The target is a MarR family transcriptional regulator from Halobacteria: MRKSGKWMVLLDERILELFVESDEDYMSVSEIAEHPRIPYSSQYVGQRSRKLANHGLLYAVGNGMYTLTDEGEAYLKGEYNAAENGNAEVSTSEDAGETQDEA

The starting binder is a nanobody: EVQLQASGGGLVQPGGSLRLSCAASGITSLIQVMSWYRQAPGKQREVVATIDKRLRTLYQDSVEGRFTISRDMAKNTVYLQMNSLKPEDTAVYFCNAIVHGDYITHYWGQGTQVTVSS

Modelled complex:
């Protein structure tokens, strides 16, 4: 049983499921949005992908590409509580001198 | 905290090869993803190759087949083997690490210059 957070919408779960069901380890927002099970614009998919990354369920790996975190996989298995944990404090490192830009 | 030291840049002729190295130190067991980025003068920084802890790789289309990213787990070092270099590959190359501790944090190494010119 999955333990969703109040910040989550149904599209978030569809996106995460694609990473487990896909042969692809990495997917772009465009590739996600083209999938038949994703009947949403790439703009909206991009917004949700950034949200998922900010909550620690995806890694943003540059150029609009994402991959599933261990927490994202555990969430799908009901082994991670996105309501209480979620790495809600995902922050850009001030020491790295770069801000994460997922848009 | 993780620190990244990139090296191996230089001047080569078109068609030549270079191997970049990125040595990681600090809390390296928390590194999940390492990438090479490049930035040419007046252009935005772009990811060219990525490797995760399971050694699954991703390449920018323009370098696929010419560049190979690899990881030496014992040395905590990631390499970028660059073959068949073109003038368009001229850029400063940067190593990046995604560290997943209490937070997801990106760490950057210093750039190393690669110049492809006759």

Residues are numbered sequentially along each chain, without an antibody numbering scheme. All structures and binding effects here are computed and would need testing in the laboratory.

The site spans the target's strand residues Tyr59 to Met65, a loop bearing Asp25 and Tyr26, and the helical Asp70. The binder's CDR1 and CDR3 meet Tyr59, while CDR2 reaches Asp25, Tyr26, Met65 and Asp70. Each design is made from, and compared with, the best so far, called the incumbent.

## Design 1: Ile98Leu

The binder's Ile98, in CDR3, rests against target Tyr59. What happens when its isomer leucine takes over?

Result: The design is a poorer predicted binder. Leu98 still meets Tyr59, and contacts even appear elsewhere with target Val61 and Glu73. These do not explain the loss, though isoleucine's branching near the backbone may fit better.

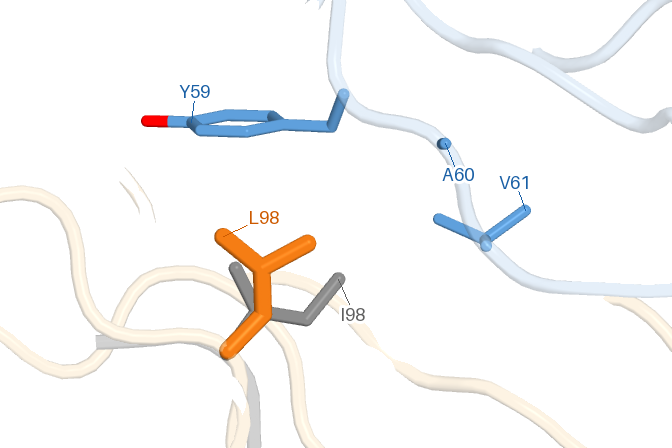
Ile98Leu beside target Tyr59, Ala60 and Val61, with the old side chain gray, the new one orange and target residues blue. Dashes in these pictures mark polar contacts in a single prediction; the description keeps to bonds found in a majority of the models.

## Design 2: Leu58Trp

In CDR2, Leu58 lies against target Tyr26 and Met65. How does a large aromatic ring fare here?

Result: This is a better predicted binder and becomes the incumbent. Trp58 keeps both partners, probably covering more of their nonpolar surface. The binder repositions, adding hydrogen bonds with target Val61 and Tyr26 and a salt bridge from its Arg54 to target Glu73.

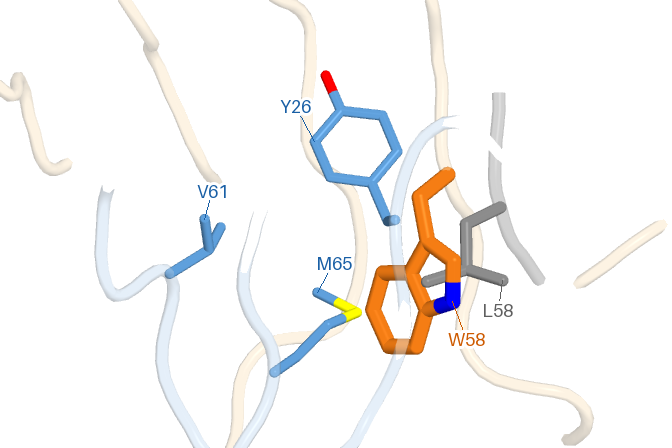
Leu58Trp with target Tyr26, Val61 and Met65.

## Design 3: His106Asn

CDR3's His106 hydrogen-bonds to the backbone of target Ala60. What does the smaller asparagine do?

Result: Predicted binding is about the same, so the incumbent stays. Asn106 loses the bond and only grazes target Ser93, suggesting that histidine contributes little here.

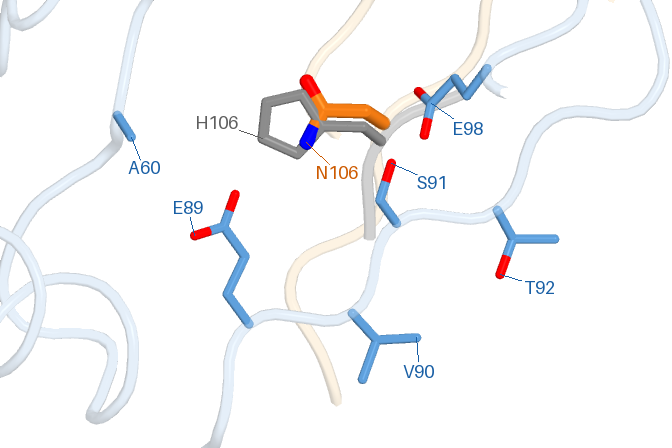
His106Asn with target Ala60 and the Glu89 to Thr92 stretch.

## Design 4: Asp52Asn + His106Arg

CDR2's Asp52 makes a backbone hydrogen bond with target Tyr26, and His106 bonds to target Ala60. What follows from removing a negative charge and adding a positive one?

Result: The pair gives a better predicted binder, the new incumbent. Asn52 keeps its bond and adds one to target Asp25, which may have repelled the old aspartate. Arg106 retains Ala60, forms a salt bridge with target Glu89 and makes a backbone hydrogen bond with target Thr92. The binder's Tyr103 and Thr105 also settle against target Val90. Both swaps plausibly suit these acidic surroundings, but this comparison cannot divide the credit.

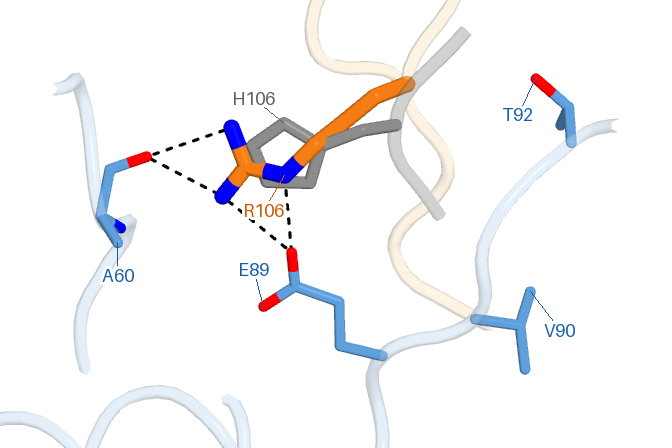
His106Arg with target Ala60, Glu89, Val90 and Thr92.

## Design 5: Lys53Gly

Lys53 in CDR2 forms a salt bridge with target Asp70. What is the effect of removing its side chain?

Result: A much poorer predicted binder emerges, with no reliable placement on the target. Glycine cannot make the bridge and may also loosen the loop.

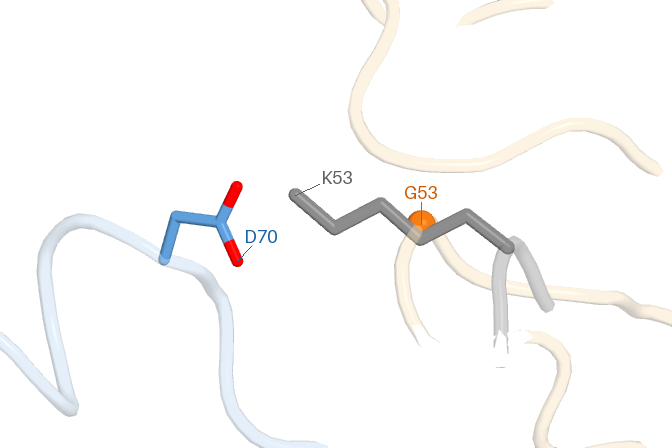
Lys53Gly with target Asp70.

## Design 6: Tyr103Trp + Arg106Ser

In CDR3, Tyr103 leans on target Ala88 and Val90, while Arg106 bonds with target Ala60, Glu89 and Thr92. How do a bigger ring and a short hydroxyl side chain compare?

Result: Together they make a far poorer predicted binder. The binder moves, Trp103 only brushes target Gln100, and Ser106 has no stable partner. The binder's Ile104 also loses its backbone bond to Ala88. CDR3 appears to lose its grip on this loop, and either swap could be responsible.

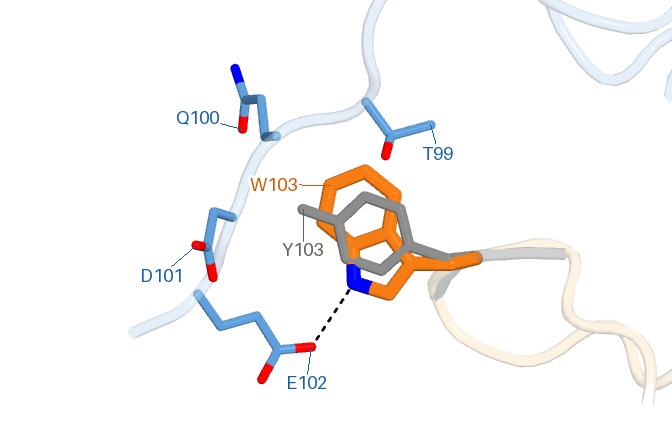
Tyr103Trp with target Thr99 to Glu102, the old binder superimposed on the new pose.

## Design 7: Ile98His

The binder's Ile98 makes nonpolar contact with target Tyr59. What about a polar ring in its place?

Result: The design is a much poorer predicted binder, and no dependable complex is modelled. Since leucine also falls short, this position probably needs isoleucine's shape as well as its hydrophobicity.

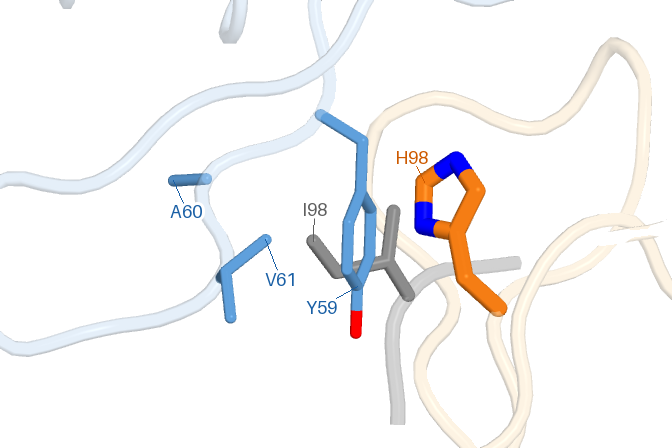
Ile98His with target Tyr59, Ala60 and Val61.

## Design 8: Arg54Lys + Ile104Arg

CDR2's Arg54 has no consistent partner in the incumbent. CDR3's Ile104 touches target Tyr59 and Glu89 and pairs backbone to backbone with target Ala88 and Val90. What do these two swaps do?

Result: They yield a far poorer predicted binder. Lys54 just reaches target Glu73, and Arg104 merely skims target Asn54. The binder shifts, and its Gln32 and His100 leave Tyr59, despite new contacts elsewhere. Putting a charge in place of the well-packed isoleucine is the likelier cause, though that swap is not isolated.

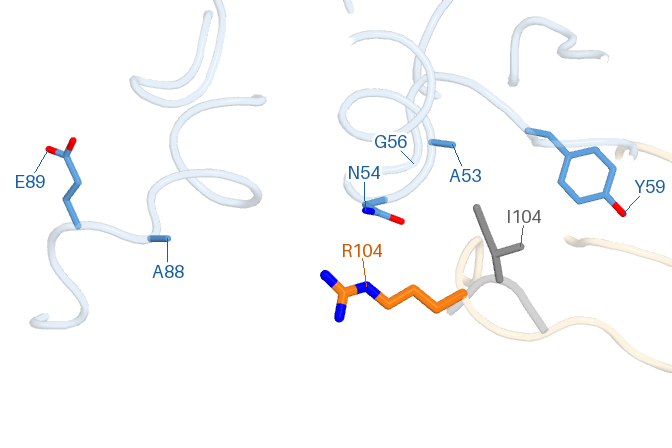
Ile104Arg with target Asn54, Tyr59, Ala88 and Glu89.

## Design 9: Thr105His

Thr105 in CDR3 sits against target Val90 and Thr92. Does histidine change anything?

Result: It is neither a better nor a poorer predicted binder, and the incumbent stands. His105 keeps only Val90. As the binder adjusts, it gains contact with target Gly62 and loses it with Thr69, changes that may offset each other.

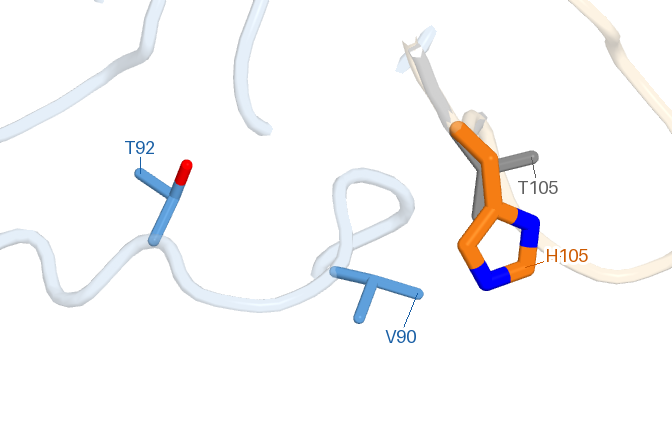
Thr105His with target Val90 and Thr92.

## Design 10: His100Gln + Arg106Asn

CDR3's His100 hydrogen-bonds to target Tyr59 and nestles against it and Thr69. Arg106 holds target Ala60, Glu89 and Thr92. How do two neutral amides perform?

Result: This combination is a much poorer predicted binder. In an altered pose, Gln100 keeps the hydrogen bond but loses the packing, while Asn106 only grazes target Ser91 and Ser93. Losing the ring, the salt bridge or both could account for the drop.

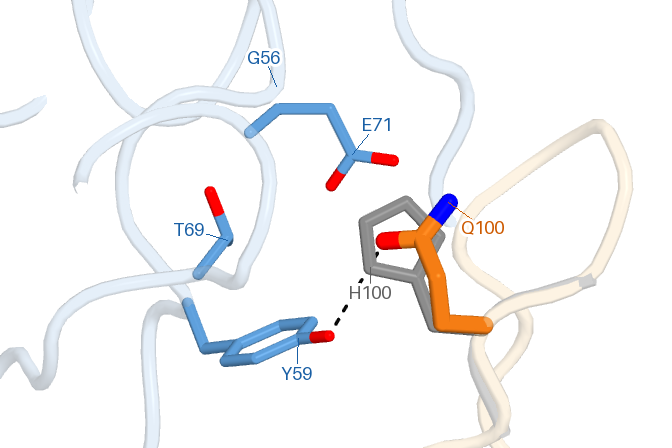
His100Gln with target Gly56, Tyr59, Thr69 and Glu71.

## Design 11: Thr50Tyr + Tyr107His

CDR2's Thr50 touches target Tyr26, and CDR3's Tyr107 touches target Thr92. What comes of enlarging one and shrinking the other?

Result: The outcome is a far poorer predicted binder. Tyr50 reaches target Tyr26, Val61 and Met65 and bonds to the backbone of Val61 and Gly62. However, His107 has no lasting contact, and the displaced binder loses the backbone bond from its Ile104 to target Ala88. Tyrosine's bulk may push the binder out of position, although the second swap could also be to blame.

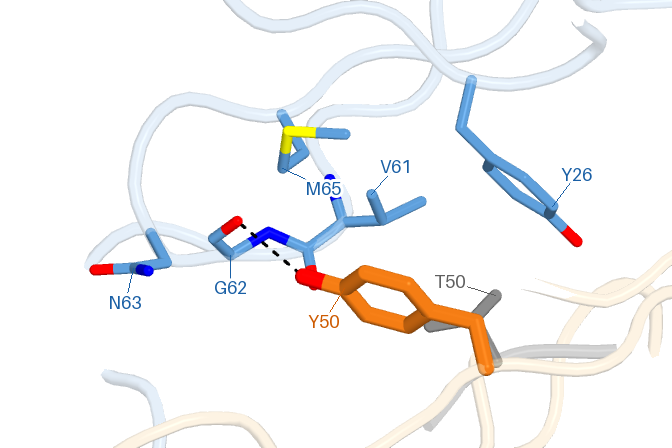
Thr50Tyr with target Tyr26, Val61, Gly62 and Met65.

## Design 12: Thr57Ile

Thr57 in CDR2 makes only glancing contact with target Tyr26. What does trading its hydroxyl for more hydrocarbon do?

Result: Ile57 makes a better predicted binder, which takes over as incumbent. Its contact with Tyr26 remains marginal, and the binder's Asn52 loses its bond to target Asp25. The contacts leave the gain unexplained.

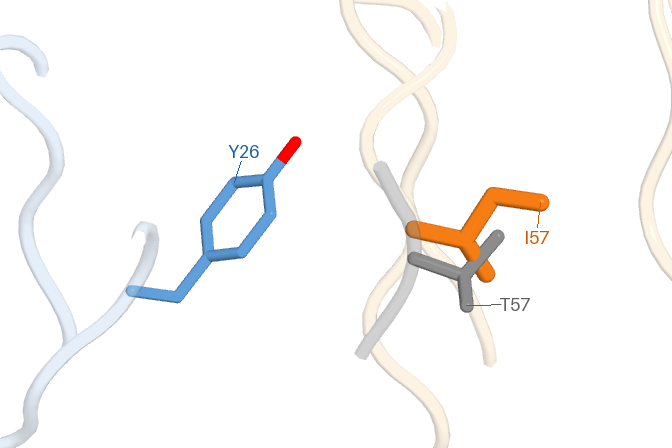
Thr57Ile with target Tyr26.

## Design 13: Trp58Leu + Arg106Asn

The binder's Trp58 covers target Tyr26 and Met65, and its Arg106 bonds with target Ala60 and Glu89. How do smaller residues fare at both positions?

Result: The design is a much poorer predicted binder. Leu58 keeps both partners, but Asn106 only skims target Val90 to Ser93. The binder moves, and its Tyr103 leaves target Ala88 and Val90. Both swaps probably contribute, since leucine has already trailed tryptophan and asparagine cannot form the salt bridge.

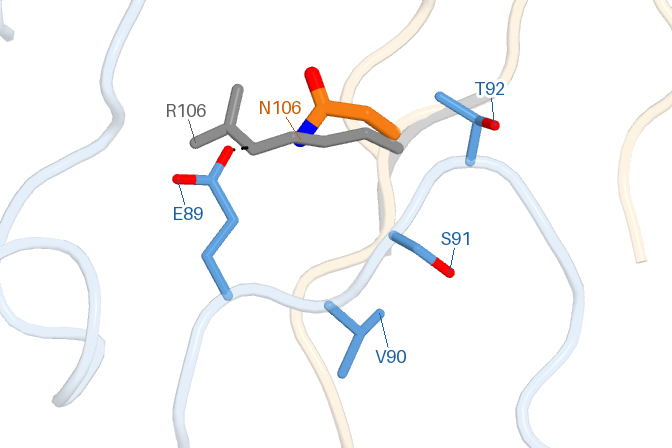
Arg106Asn with target Glu89 to Thr92, the old binder superimposed on the new pose.

## Design 14: Tyr103Asn

The binder's Tyr103 lies across target Ala88 and Val90. What if it becomes small and polar?

Result: A poorer predicted binder results. The binding geometry changes and Asn103 hardly reaches Val90, probably because it is too short to cover this nonpolar patch.

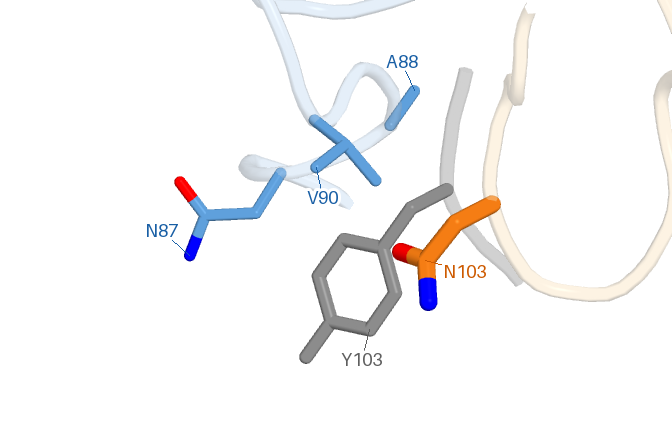
Tyr103Asn with target Asn87, Ala88 and Val90.

## Design 15: Arg106Gln

The binder's Arg106 links to target Ala60 and Glu89. How does uncharged glutamine compare?

Result: Glutamine gives a poorer predicted binder. It makes neither bond, only brushing target Ala60, Val90 and Ser91, and the binder's Tyr103 slips off target Ala88. This single swap suggests that arginine's charge and reach matter in their own right.

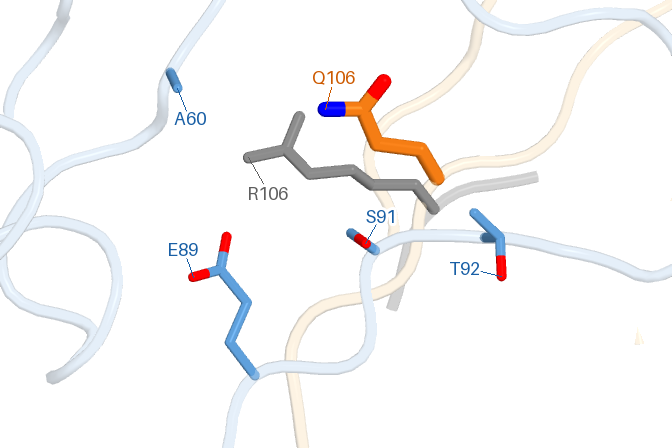
Arg106Gln with target Ala60, Glu89, Ser91 and Thr92.

## Design 16: Tyr103Arg

The binder's Tyr103 contacts target Ala88 and Val90. What does a long, charged side chain do there?

Result: It is an equally good predicted binder, or nearly so, and the incumbent remains. Arg103 gives up Ala88 but still lies against Val90. Its hydrocarbon stem may provide the cover that asparagine cannot.

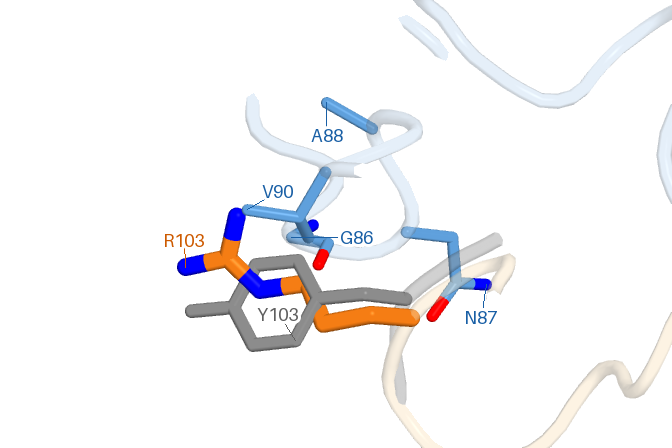
Tyr103Arg with target Gly86, Asn87, Ala88 and Val90.

## Design 17: Trp58Leu + His100Tyr

The binder's Trp58 meets target Tyr26 and Met65, while its His100 touches and hydrogen-bonds to target Tyr59. What happens when one shrinks and the other grows?

Result: This is a far poorer predicted binder, with no trustworthy docking arrangement. Earlier Leu58 designs still dock, so Tyr100 may crowd the space beside Tyr59, but it is not tested alone.

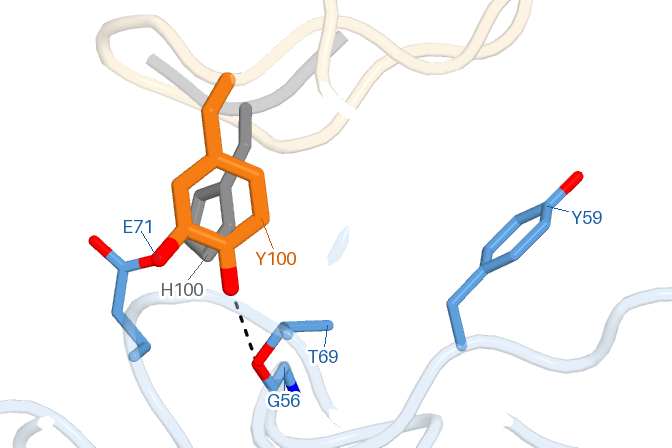
His100Tyr with target Gly56, Tyr59, Thr69 and Glu71.

## What the target wants

The best overall is Design 12, a far better predicted binder than the start. It carries Asp52Asn + Thr57Ile + Leu58Trp + His106Arg: EVQLQASGGGLVQPGGSLRLSCAASGITSLIQVMSWYRQAPGKQREVVATINKRLRIWYQDSVEGRFTISRDMAKNTVYLQMNSLKPEDTAVYFCNAIVHGDYITRYWGQGTQVTVSS

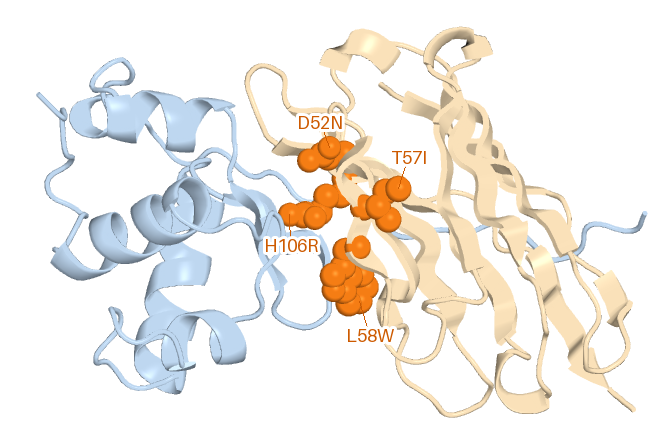
The final complex, with the target pale blue, the binder pale orange and side chains that differ from the start as orange spheres.

In CDR2, the predictions favor a large aromatic at binder position 58, over target Tyr26 and Met65, and a lysine at 53 facing target Asp70. The binder's Arg54 and Arg56 add salt bridges to target Asp70 and Asp25, respectively. Isoleucine is favored at 57 for unclear reasons, while Asn52 is supported only as part of a pair.

In CDR3, they favor isoleucine at 98 against target Tyr59, arginine at 106 to reach target Ala60 and Glu89, and tyrosine or arginine at 103 to cover target Val90. Position 105 accepts threonine or histidine. The binder's His100 and Ile104 also meet Tyr59 and look worth keeping, as does Thr50 in CDR2, though all three are changed only in paired swaps.

The predictions disfavor stripping the side chain from binder position 53, putting leucine or histidine at 98, shortening 103 to asparagine, and replacing Arg106 with a neutral residue. They also warn against chasing new local contacts at the cost of CDR3's hold on target Tyr59 and the Ala88 to Val90 loop.